Editing a minibinder against a deoxynucleoside kinase domain protein

The target is a deoxynucleoside kinase domain-containing protein from Eubacteriales.

Target sequence: MRKQVFIINGQGGVGKDTICNCAAQYFRVRNVSSITPIVEIARFAGWDGQKTLAARRLLSQLKQAFTEFNDLSFTYCLKAYQDFLGSDDEILFLHVREPEEIERLKTAIGPDCRTLLVRRSGLSARHYGNRSDDEVESYPYDLYFDNHPPLDTLPERVRNFFEKL

Starting minibinder: QFLLEDPDFRRRFAELLQQGFNNFDDFLRALRRLFPDEEFTPEDIEEFQMFFDDWNSDFDGYGFFFFFQ

This is the structural model for those sequences.
Amino acid sequence: MRKQVFIINGQGGVGKDTICNCAAQYFRVRNVSSITPIVEIARFAGWDGQKTLAARRLLSQLKQAFTEFNDLSFTYCLKAYQDFLGSDDEILFLHVREPEEIERLKTAIGPDCRTLLVRRSGLSARHYGNRSDDEVESYPYDLYFDNHPPLDTLPERVRNFFEKL
Amino acid sequence: QFLLEDPDFRRRFAELLQQGFNNFDDFLRALRRLFPDEEFTPEDIEEFQMFFDDWNSDFDGYGFFFFFQ
């Protein structure tokens, strides 16, 4: 299998991490999140790692501030892409939520990169009321994966999905 | 059928998640106390686990503001 790069997204509860973990059973996978450098800053500043509502607001605000200051998350993801190219890993998942950041990263990486939305058809994703979640589905993704029940067939479905790309 | 499709259950489930649990076992115990008359099927537990893992994802999870609007 050739190296593949995905900018991956999904509304809360769709099982995005579960999909990535399933892929890792069959491929050498690297996961990188646009929020990682922000999490490191927050932990340095004393955050205990619990994802309360207040913590999520902090992470979102910090990401915005550092994007404005030095484009931290974008630069972090581009470096991770370059590191991936020099590695033995087969699949890179770049976890990004904001449509404008997805588009910027896709443009910067170029045709090697595809955008992937994870969905879960048993959960109605509409009407969550979260601006971040509402915007998730407004982007025109290249690929879609439906994480439908039952979970015990999921690893094989994930393997087949990525092998055929 | 998914309990998380029921708006009242989903709202209370989300409110419990916001308290911040370090692991699923502690969350599930709290959920059982909140709904003492519910019998959660193994399929329910798998769904709750997946949602809990998304909620606490190291790669994401900063976008769950829906429950407080």
């Amino acid at each position: 299998m050739r190296k593949q790069v995905f900018i991956i997204n999904g509304q809360g509860g769709v099982g995005k991490d579960t999909i990535c973990n399933c892929a890792a059973q069959y491929f050498r996978v690297r996961n990188v999140s646009s929020i990682t450098p922000i999490v490191e800053i927050a932990r340095f500043a004393g955050w205990d790692g619990q994802k309360t509502l207040a913590a999520r607001r902090l992470l979102s605000q910090l990401k915005q501030a550092f994007t404005e200051f030095n484009d931290l998350s974008f630069t972090y993801c581009l470096k991770a892409y370059q590191d991936f190219l020099g590695s033995d890993d087969e699949i890179l998942f770049l976890h990004v939520r904001e449509p404008e950041e997805i588009e910027r990263l896709k443009t910067a990486i170029g045709p090697d990169c595809r955008t992937l939305l994870v969905r879960r058809s048993g959960l109605s994703a509409r009407h969550y009321g979260n601006r971040s979640d509402d915007e998730v589905e407004s982007y025109p993704y290249d690929l879609y994966f439906d994480n439908h029940p039952p979970l015990d067939t999921l690893p094989e479905r994930v393997r087949n999905f990525f092998e055929k790309l | 059928q998914f309990l998380l499709e029921d708006p009242d259950f989903r709202r209370r489930f989300a409110e419990l998640l916001q308290q911040g649990f370090n692991n699923f076992d502690d969350f599930l115990r709290a959920l059982r106390r909140l709904f003492p008359d519910e019998e959660f099927t193994p399929e329910d537990i798998e769904e709750f686990q997946m949602f809990f893992d998304d909620w606490n994802s190291d790669f994401d999870g900063y976008g769950f503001f829906f429950f407080f609007q």

All structures and binding changes described here are computed predictions, not laboratory measurements.

The first design makes four edits to the binder: N56R, S57A, D60H and F65L. N56 only grazes the target, S57 hydrogen-bonds to target D17 and K51, D60 forms salt bridges with target K16 and R97, and F65 rests against target L53, R56 and R57. Computed binding goes down sharply, and the starting design stays as the current lead. The variant cannot be placed reliably. Losing an acid between two basic residues may contribute, but no edit is tested alone.

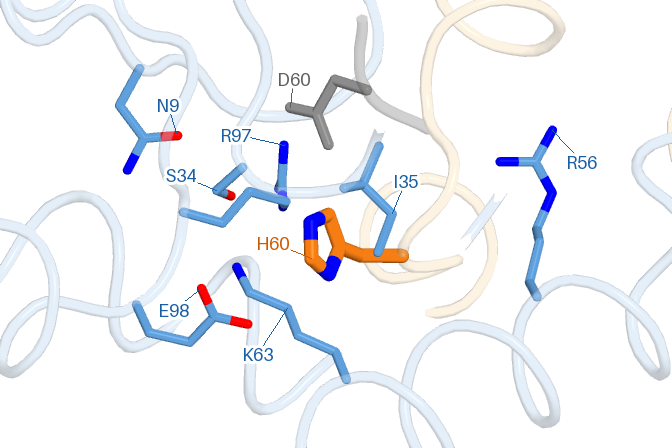
D60H near target R56, K63 and R97, with the variant overlaid on the earlier pose; old side chains are gray, new ones orange and target residues blue. Dashes in these pictures mark polar contacts in a single prediction; the discussion ignores those that don't recur across predictions.

Next come G61D and Y62F. The backbone of G61 hydrogen-bonds to target R56, while Y62 lies among target I35, L59, S60 and R97 and hydrogen-bonds to K63 and E98. The pair is predicted to be tolerated, with no clear gain, and is not kept. The binder repositions, with D61 forming salt bridges to target K63 and R97 and F62 touching G12 and R97. The new charge pairs may offset the lost tyrosine hydrogen bonds.

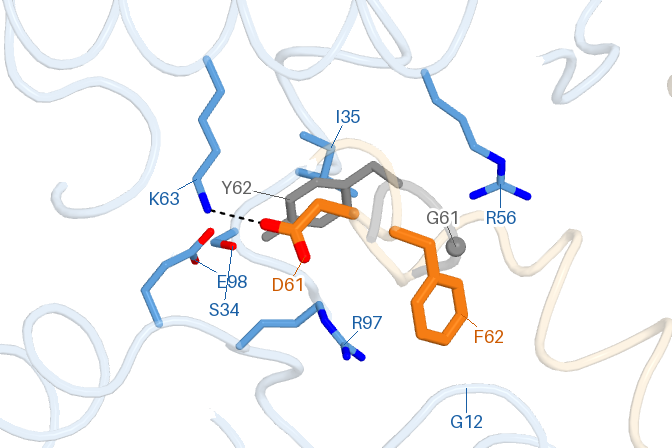
G61D and Y62F near target G12, K63, R97 and E98.

S57Y and F59Q replace the serine that bonds to target D17 and K51 and a loop phenylalanine that touches target N31, S33 and H95. This design is predicted to be damaging. Its placement is uncertain, so crowding by the larger tyrosine and loss of the phenylalanine's surface are only possible explanations.

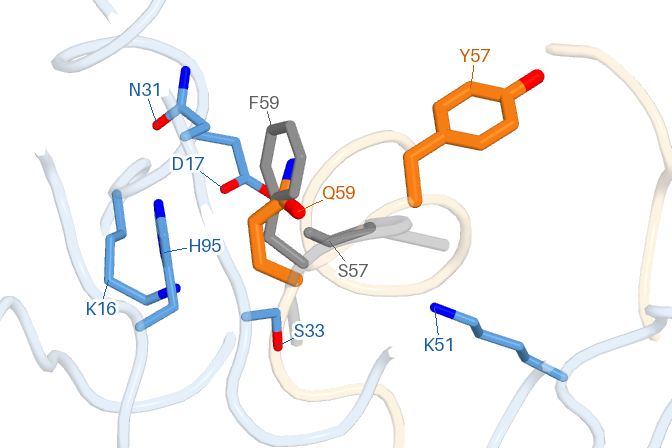
S57Y and F59Q near target D17, S33, K51 and H95.

Another design combines G20A, D54E, F66V and F68E. G20 and F66 brush target Q50 and N130, respectively, and F68 touches target L53. D54 hydrogen-bonds to the target backbone from G13 through K16. Computed binding goes down, and no dependable pose emerges. A glycine-rich loop like this can cradle a carboxylate with its backbone NH groups, and glutamate may be too long to fit, though the other edits could also be responsible.

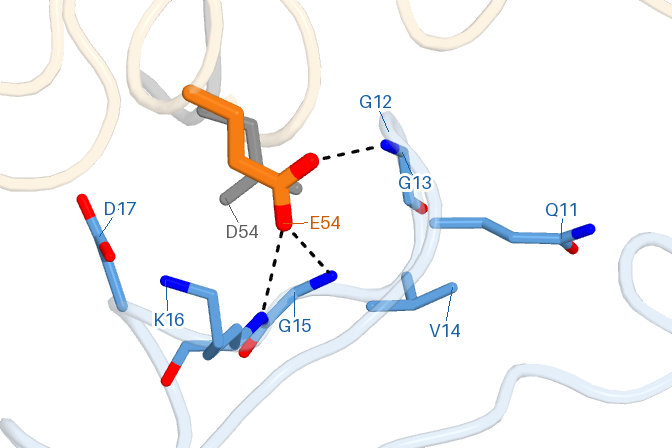
D54E beside the target stretch from Q11 to D17.

F2L and F66E alter a phenylalanine touching target P149 and the one skimming target N130. Computed binding is essentially unchanged, so the current lead stands. L2 has no lasting contact, E66 just reaches target Q11, and binder D58 gains a salt bridge to target K51. Neither ring appears essential.

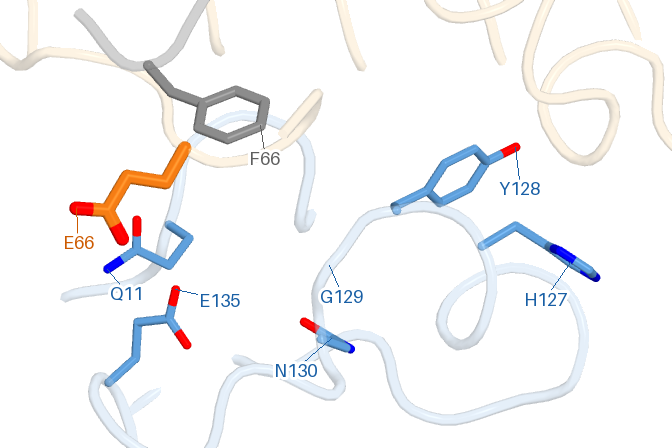
F66E near target Q11, Y128 and N130.

M50L and W55D both fall in the binder's third helix. M50 lies against target G15, R120 and L151, while W55 leans on target R56 and bonds to it through the backbone. The pair is predicted to be advantageous, and this design becomes the current lead. In an adjusted pose, L50 touches target G13 and R120, and D55 forms a salt bridge with target R56 and a backbone hydrogen bond with K51. An acid plausibly suits this basic patch, although the leucine may share the credit.

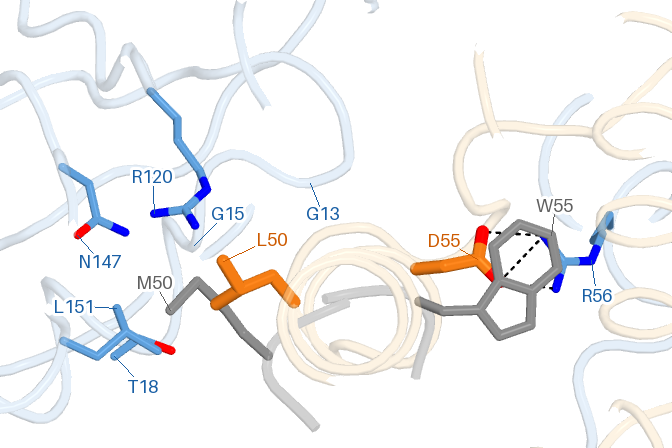
M50L and W55D near target G13, R56, R120 and L151.

On that background, D54Y and G63Q change the aspartate held by the target's G13–K16 backbone and a glycine whose backbone bonds to target R97. Computed binding falls steeply. The binder moves, both new side chains meet target R97, and Y54 also touches target G12. The hydrogen bonds from position 54 to the loop are gone, a likely cost because tyrosine cannot reproduce a compact carboxylate.

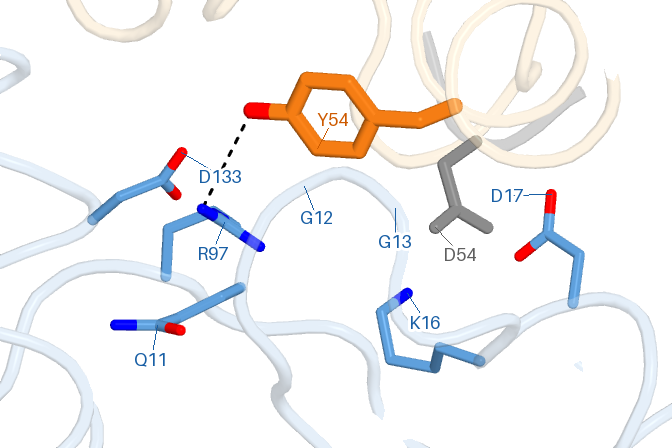
D54Y near target G12, G13, K16 and R97.

Y62E and F65I remove two rings from the fourth helix. Y62 contacts target I35, R56, L59, S60 and R97 and hydrogen-bonds to E98, while F65 now only grazes target R56. Computed binding goes up, and both edits join the current lead. E62 touches target R56 and bonds to it through the backbone, and I65 lightly meets target R56 and Y128. These sparser contacts do not explain the gain, though added negative charge may suit the nearby arginines.

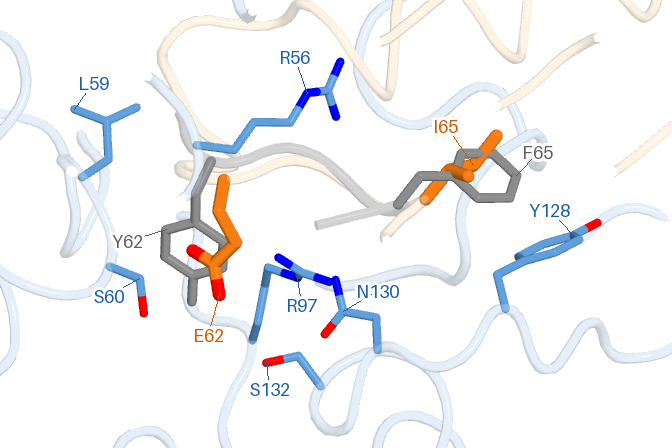
Y62E and F65I near target R56, S60, R97 and Y128.

The following design carries E46L, F59P, G61D and F66E. E46 pairs with target R120 and touches L151, and F59 contacts target N31, S33 and H95. The G61 backbone bonds to target K51, and F66 rests on target R56. Together the edits are predicted to be advantageous, and all four are carried forward. The binder settles differently, with L46 against target L151 and D152, P59 against I35, K51 and L59, and D61 in a salt bridge with R97. E66 has no persistent partner. Proline may stiffen the loop while aspartate complements the arginine, but their contributions cannot be separated.

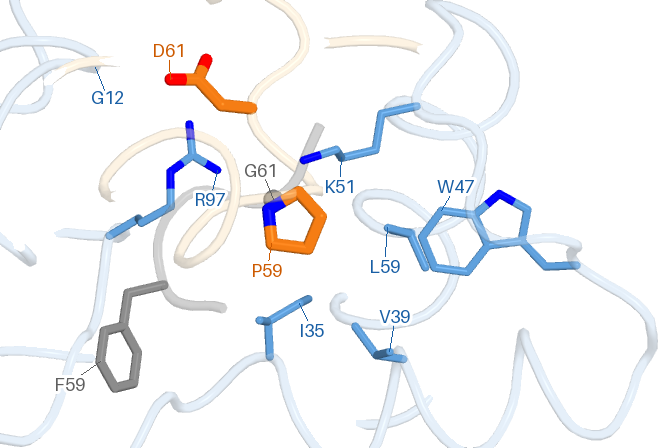
F59P and G61D near target I35, K51, L59 and R97, with the earlier binder overlaid on the new pose.

L50Y, D53S, D55N and D61N enlarge a leucine and remove three acids. L50 sits against target G15, T18, R120 and L151, and D53 hydrogen-bonds to target T18 close to the like-charged D17. D55 forms salt bridges with target K51 and R56, and D61 with target R97. Computed binding goes down. Y50 reaches target N147 and L154, and S53 loses the bond to T18. The asparagines hydrogen-bond to target R56 and R97, but neutral amides probably replace the salt bridges poorly.

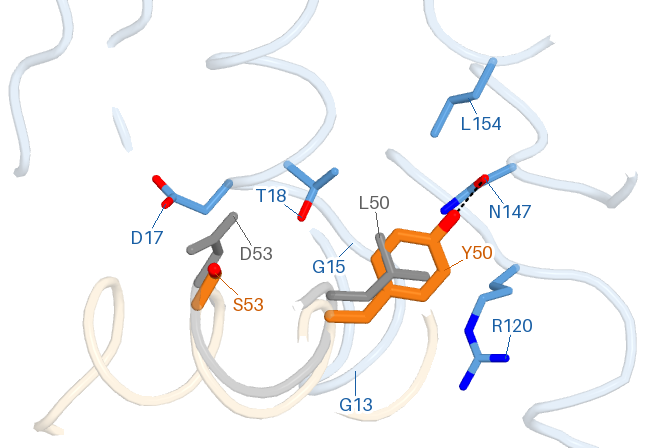
L50Y and D53S near target D17, T18, R120 and N147.

F64I is a single edit at a residue lying against target G12. It is predicted to be advantageous and enters the current lead. I64 keeps that contact, while binder S57 gains a backbone hydrogen bond to target S33 and binder I65 meets target L53. A few other contacts are lost. The more compact hydrophobic side chain may let its neighbors seat better.

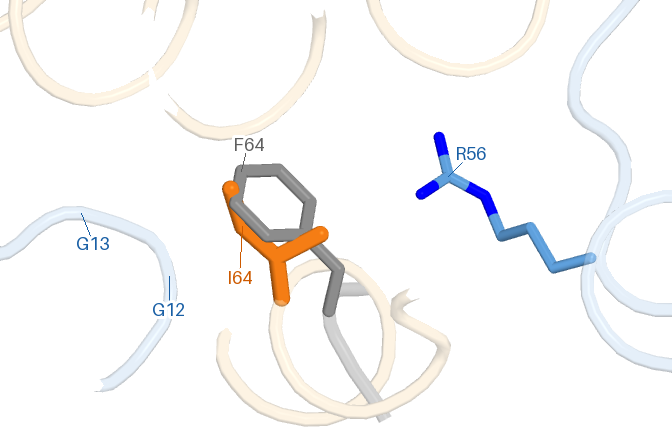
F64I beside target G12, G13 and R56.

Q19T and L50D change a glutamine skimming target G49 and Q50 and the leucine nestled against target G15, T18, R120 and L151. The prediction is that they are severely damaging, and the binder's position becomes unclear. Putting a charge where leucine provides nonpolar contact is the likelier cause, even with target R120 nearby.

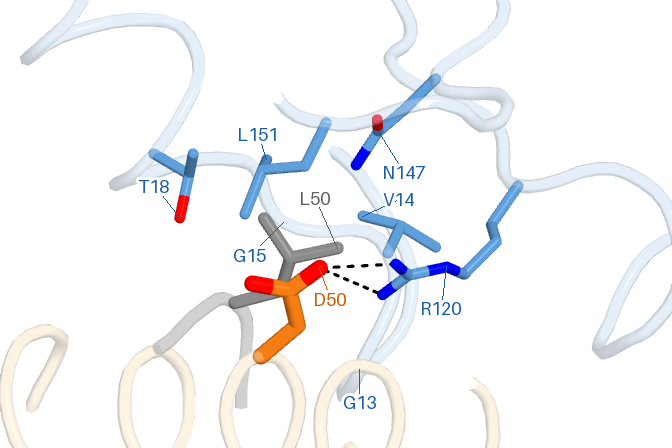
L50D near target G15, T18, R120 and L151.

Q18H and E43Q act at opposite sides of the interface. Q18 touches target K51 and T52, sharing a backbone hydrogen bond with K51, while E43 bonds to the backbone of target L151. Computed binding goes down a long way. Both hydrogen bonds survive, and H18 adds one to target R56, so the local contacts explain little. Elsewhere, the backbone bond from binder D55 to target K51 disappears.

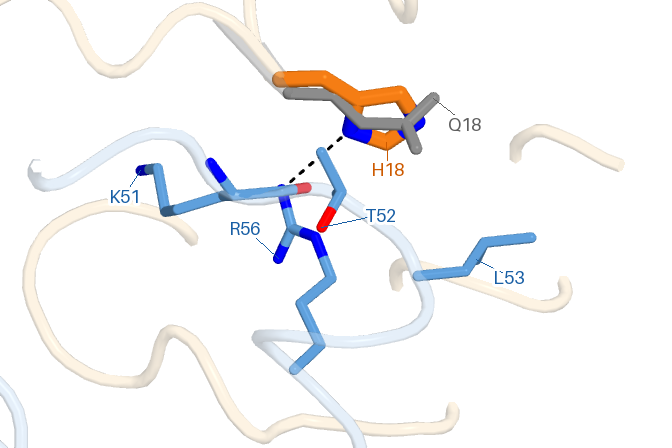
Q18H near target K51, T52 and R56.

F51A, made alone, trims away a ring that lies on target G13. This edit is predicted to be highly damaging. A51 makes no stable contact, and binder L50 and D53 lose interactions with target T18. Glycine leaves its backbone exposed to a broad side chain, so the ring probably covers the loop and helps seat the whole helix.

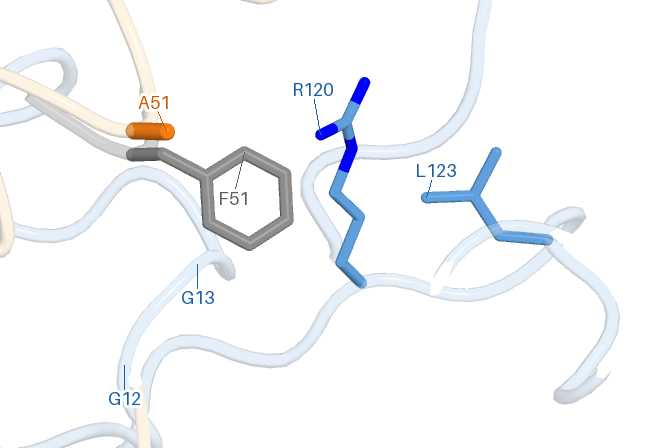
F51A near target G12, G13, R120 and L123.

E62Y and I64V restore a tyrosine and shorten the isoleucine. In the current lead, E62 touches target L53 and forms a salt bridge with R57, and I64 meets target G12. Computed binding declines. Y62 contacts target L53 and R56 and bonds to the R57 backbone, while V64 still reaches target G12. The missing salt bridge is a plausible cause, as is valine's smaller surface.

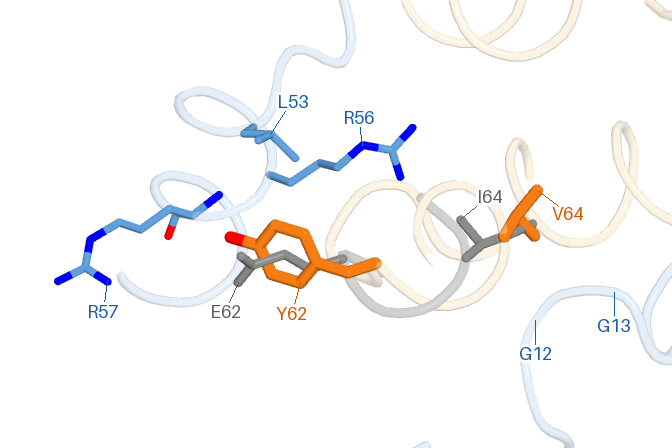
E62Y and I64V near target G12, L53, R56 and R57.

D60V and E66D modify two acids. D60 now lies against target I35 and L59, bonds to S60 through its backbone and pairs with R97, close to the like-charged E98. E66 hydrogen-bonds to target N130. The combination is predicted to be damaging. V60 keeps the nonpolar contacts but loses the salt bridge, and the shorter D66 no longer holds a partner. Either polar loss could matter.

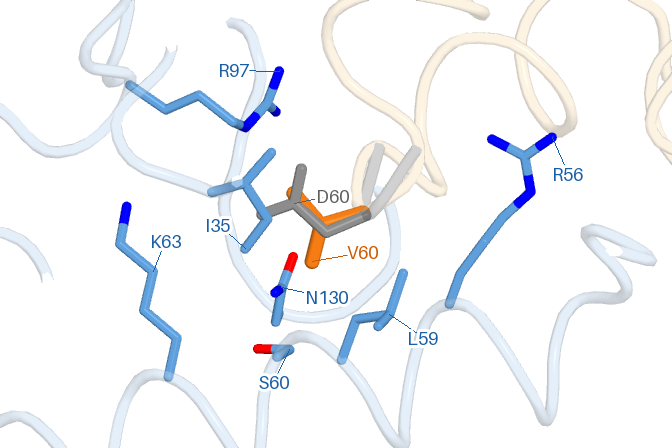
D60V near target I35, L59, S60 and R97.

E62Y appears again with I64N, changing the partners of target R57 and G12. Here computed binding drops heavily. Y62 moves to target S60 and E98, and N64 scarcely reaches target G12. The larger loss than with valine suggests that position 64 needs a nonpolar side chain.

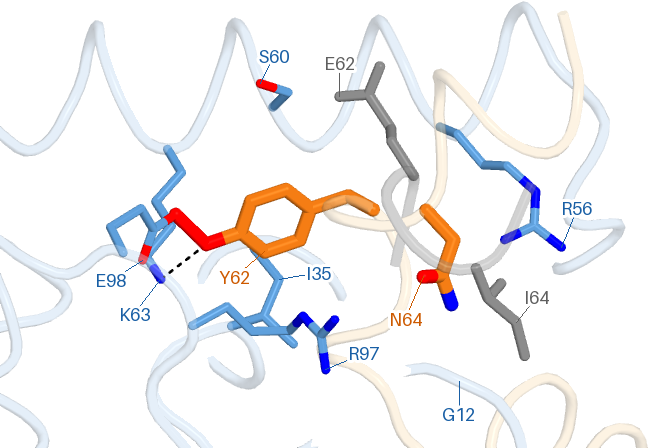
E62Y and I64N near target G12, S60 and E98, with the earlier binder overlaid on the new pose.

Q18H is then paired with D60E, altering the glutamine against target K51 and T52 and the aspartate paired with target R97. These edits are predicted to be strongly damaging. H18 keeps its contacts and adds a bond to target Q50. E60 remains near target E98 but loses the salt bridge to R97, suggesting that length matters as well as charge. However, both designs containing H18 fare badly, so the histidine may be responsible.

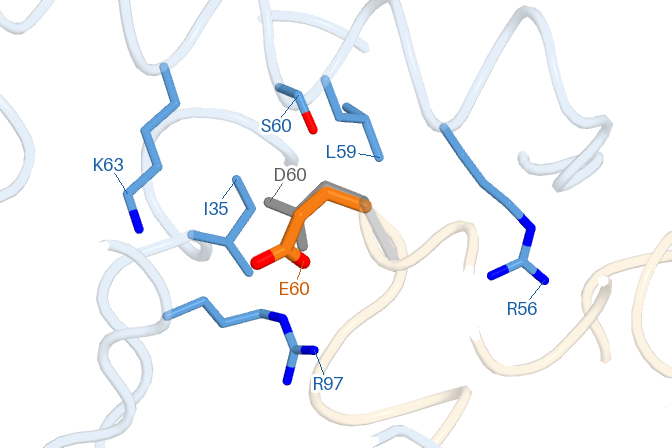
D60E near target I35, L59, K63 and R97.

L50F, F51M, D60R and D61R change the leucine against target G15, T18, R120 and L151, the ring on target G13, and two aspartates paired with target R97. Computed binding goes down substantially. F50 loses target L151 while reaching N147, and M51 touches target G13 and Y128. R60 forms a salt bridge with target E98, but R61 sits near the positive K16 and R97. Repulsion and the lost pairing with R97 probably outweigh that new bridge, and the helix edits may add to the cost.

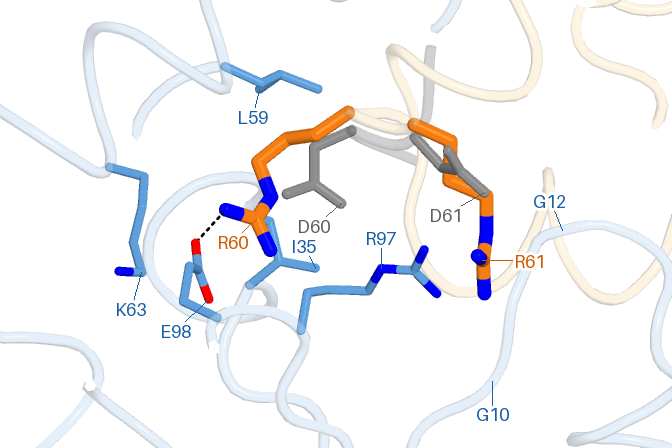
D60R and D61R near target I35, K63, R97 and E98.

The best design overall is the one completed by F64I, which also carries E46L, M50L, W55D, F59P, G61D, Y62E, F65I and F66E. Its computed binding is far above that of the start, and its interface is predicted with confidence.

Final minibinder: QFLLEDPDFRRRFAELLQQGFNNFDDFLRALRRLFPDEEFTPEDILEFQLFFDDDNSDPDDEGIIEFFQ

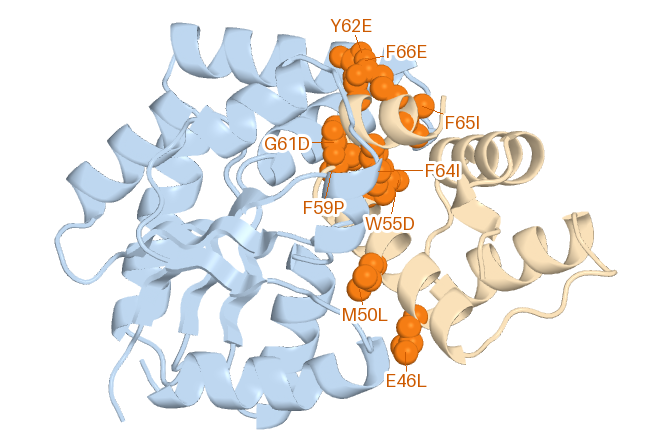
The final complex, with the target pale blue, the binder pale orange and side chains that differ from the start shown as orange spheres.

The predictions favor a binder that grips the target's glycine-rich loop with a short acid and surrounds it with nonpolar side chains. Binder D54 accepts hydrogen bonds from the target backbone between G13 and D17, F51 covers target G13, and I64 meets target G12. Phenylalanine at 51 and isoleucine at 64 have the clearest support, since single edits test them. Leucine at binder position 50 suits the surface formed by target G15, T18, R120 and L151, with binder L46 alongside.

Around this core, the predictions favor acids facing the target's basic residues: binder E47 with R120, D55 with K51 and R56, D58 with K16, D60 and D61 with R97, and E62 with R57. Binder P59 adds nonpolar contact with target I35 and L59. These preferences are less certain, because they come from combined edits or from contacts alone.

Designs are predicted to bind less well when they shrink F51, enlarge D54, make position 64 polar, put an acid or a ring at 50, or put histidine at 18. Neutralizing or reversing the acids at 55 and 60–62 is also disfavored, and even glutamate at 60 fails to preserve the modelled salt bridge to target R97.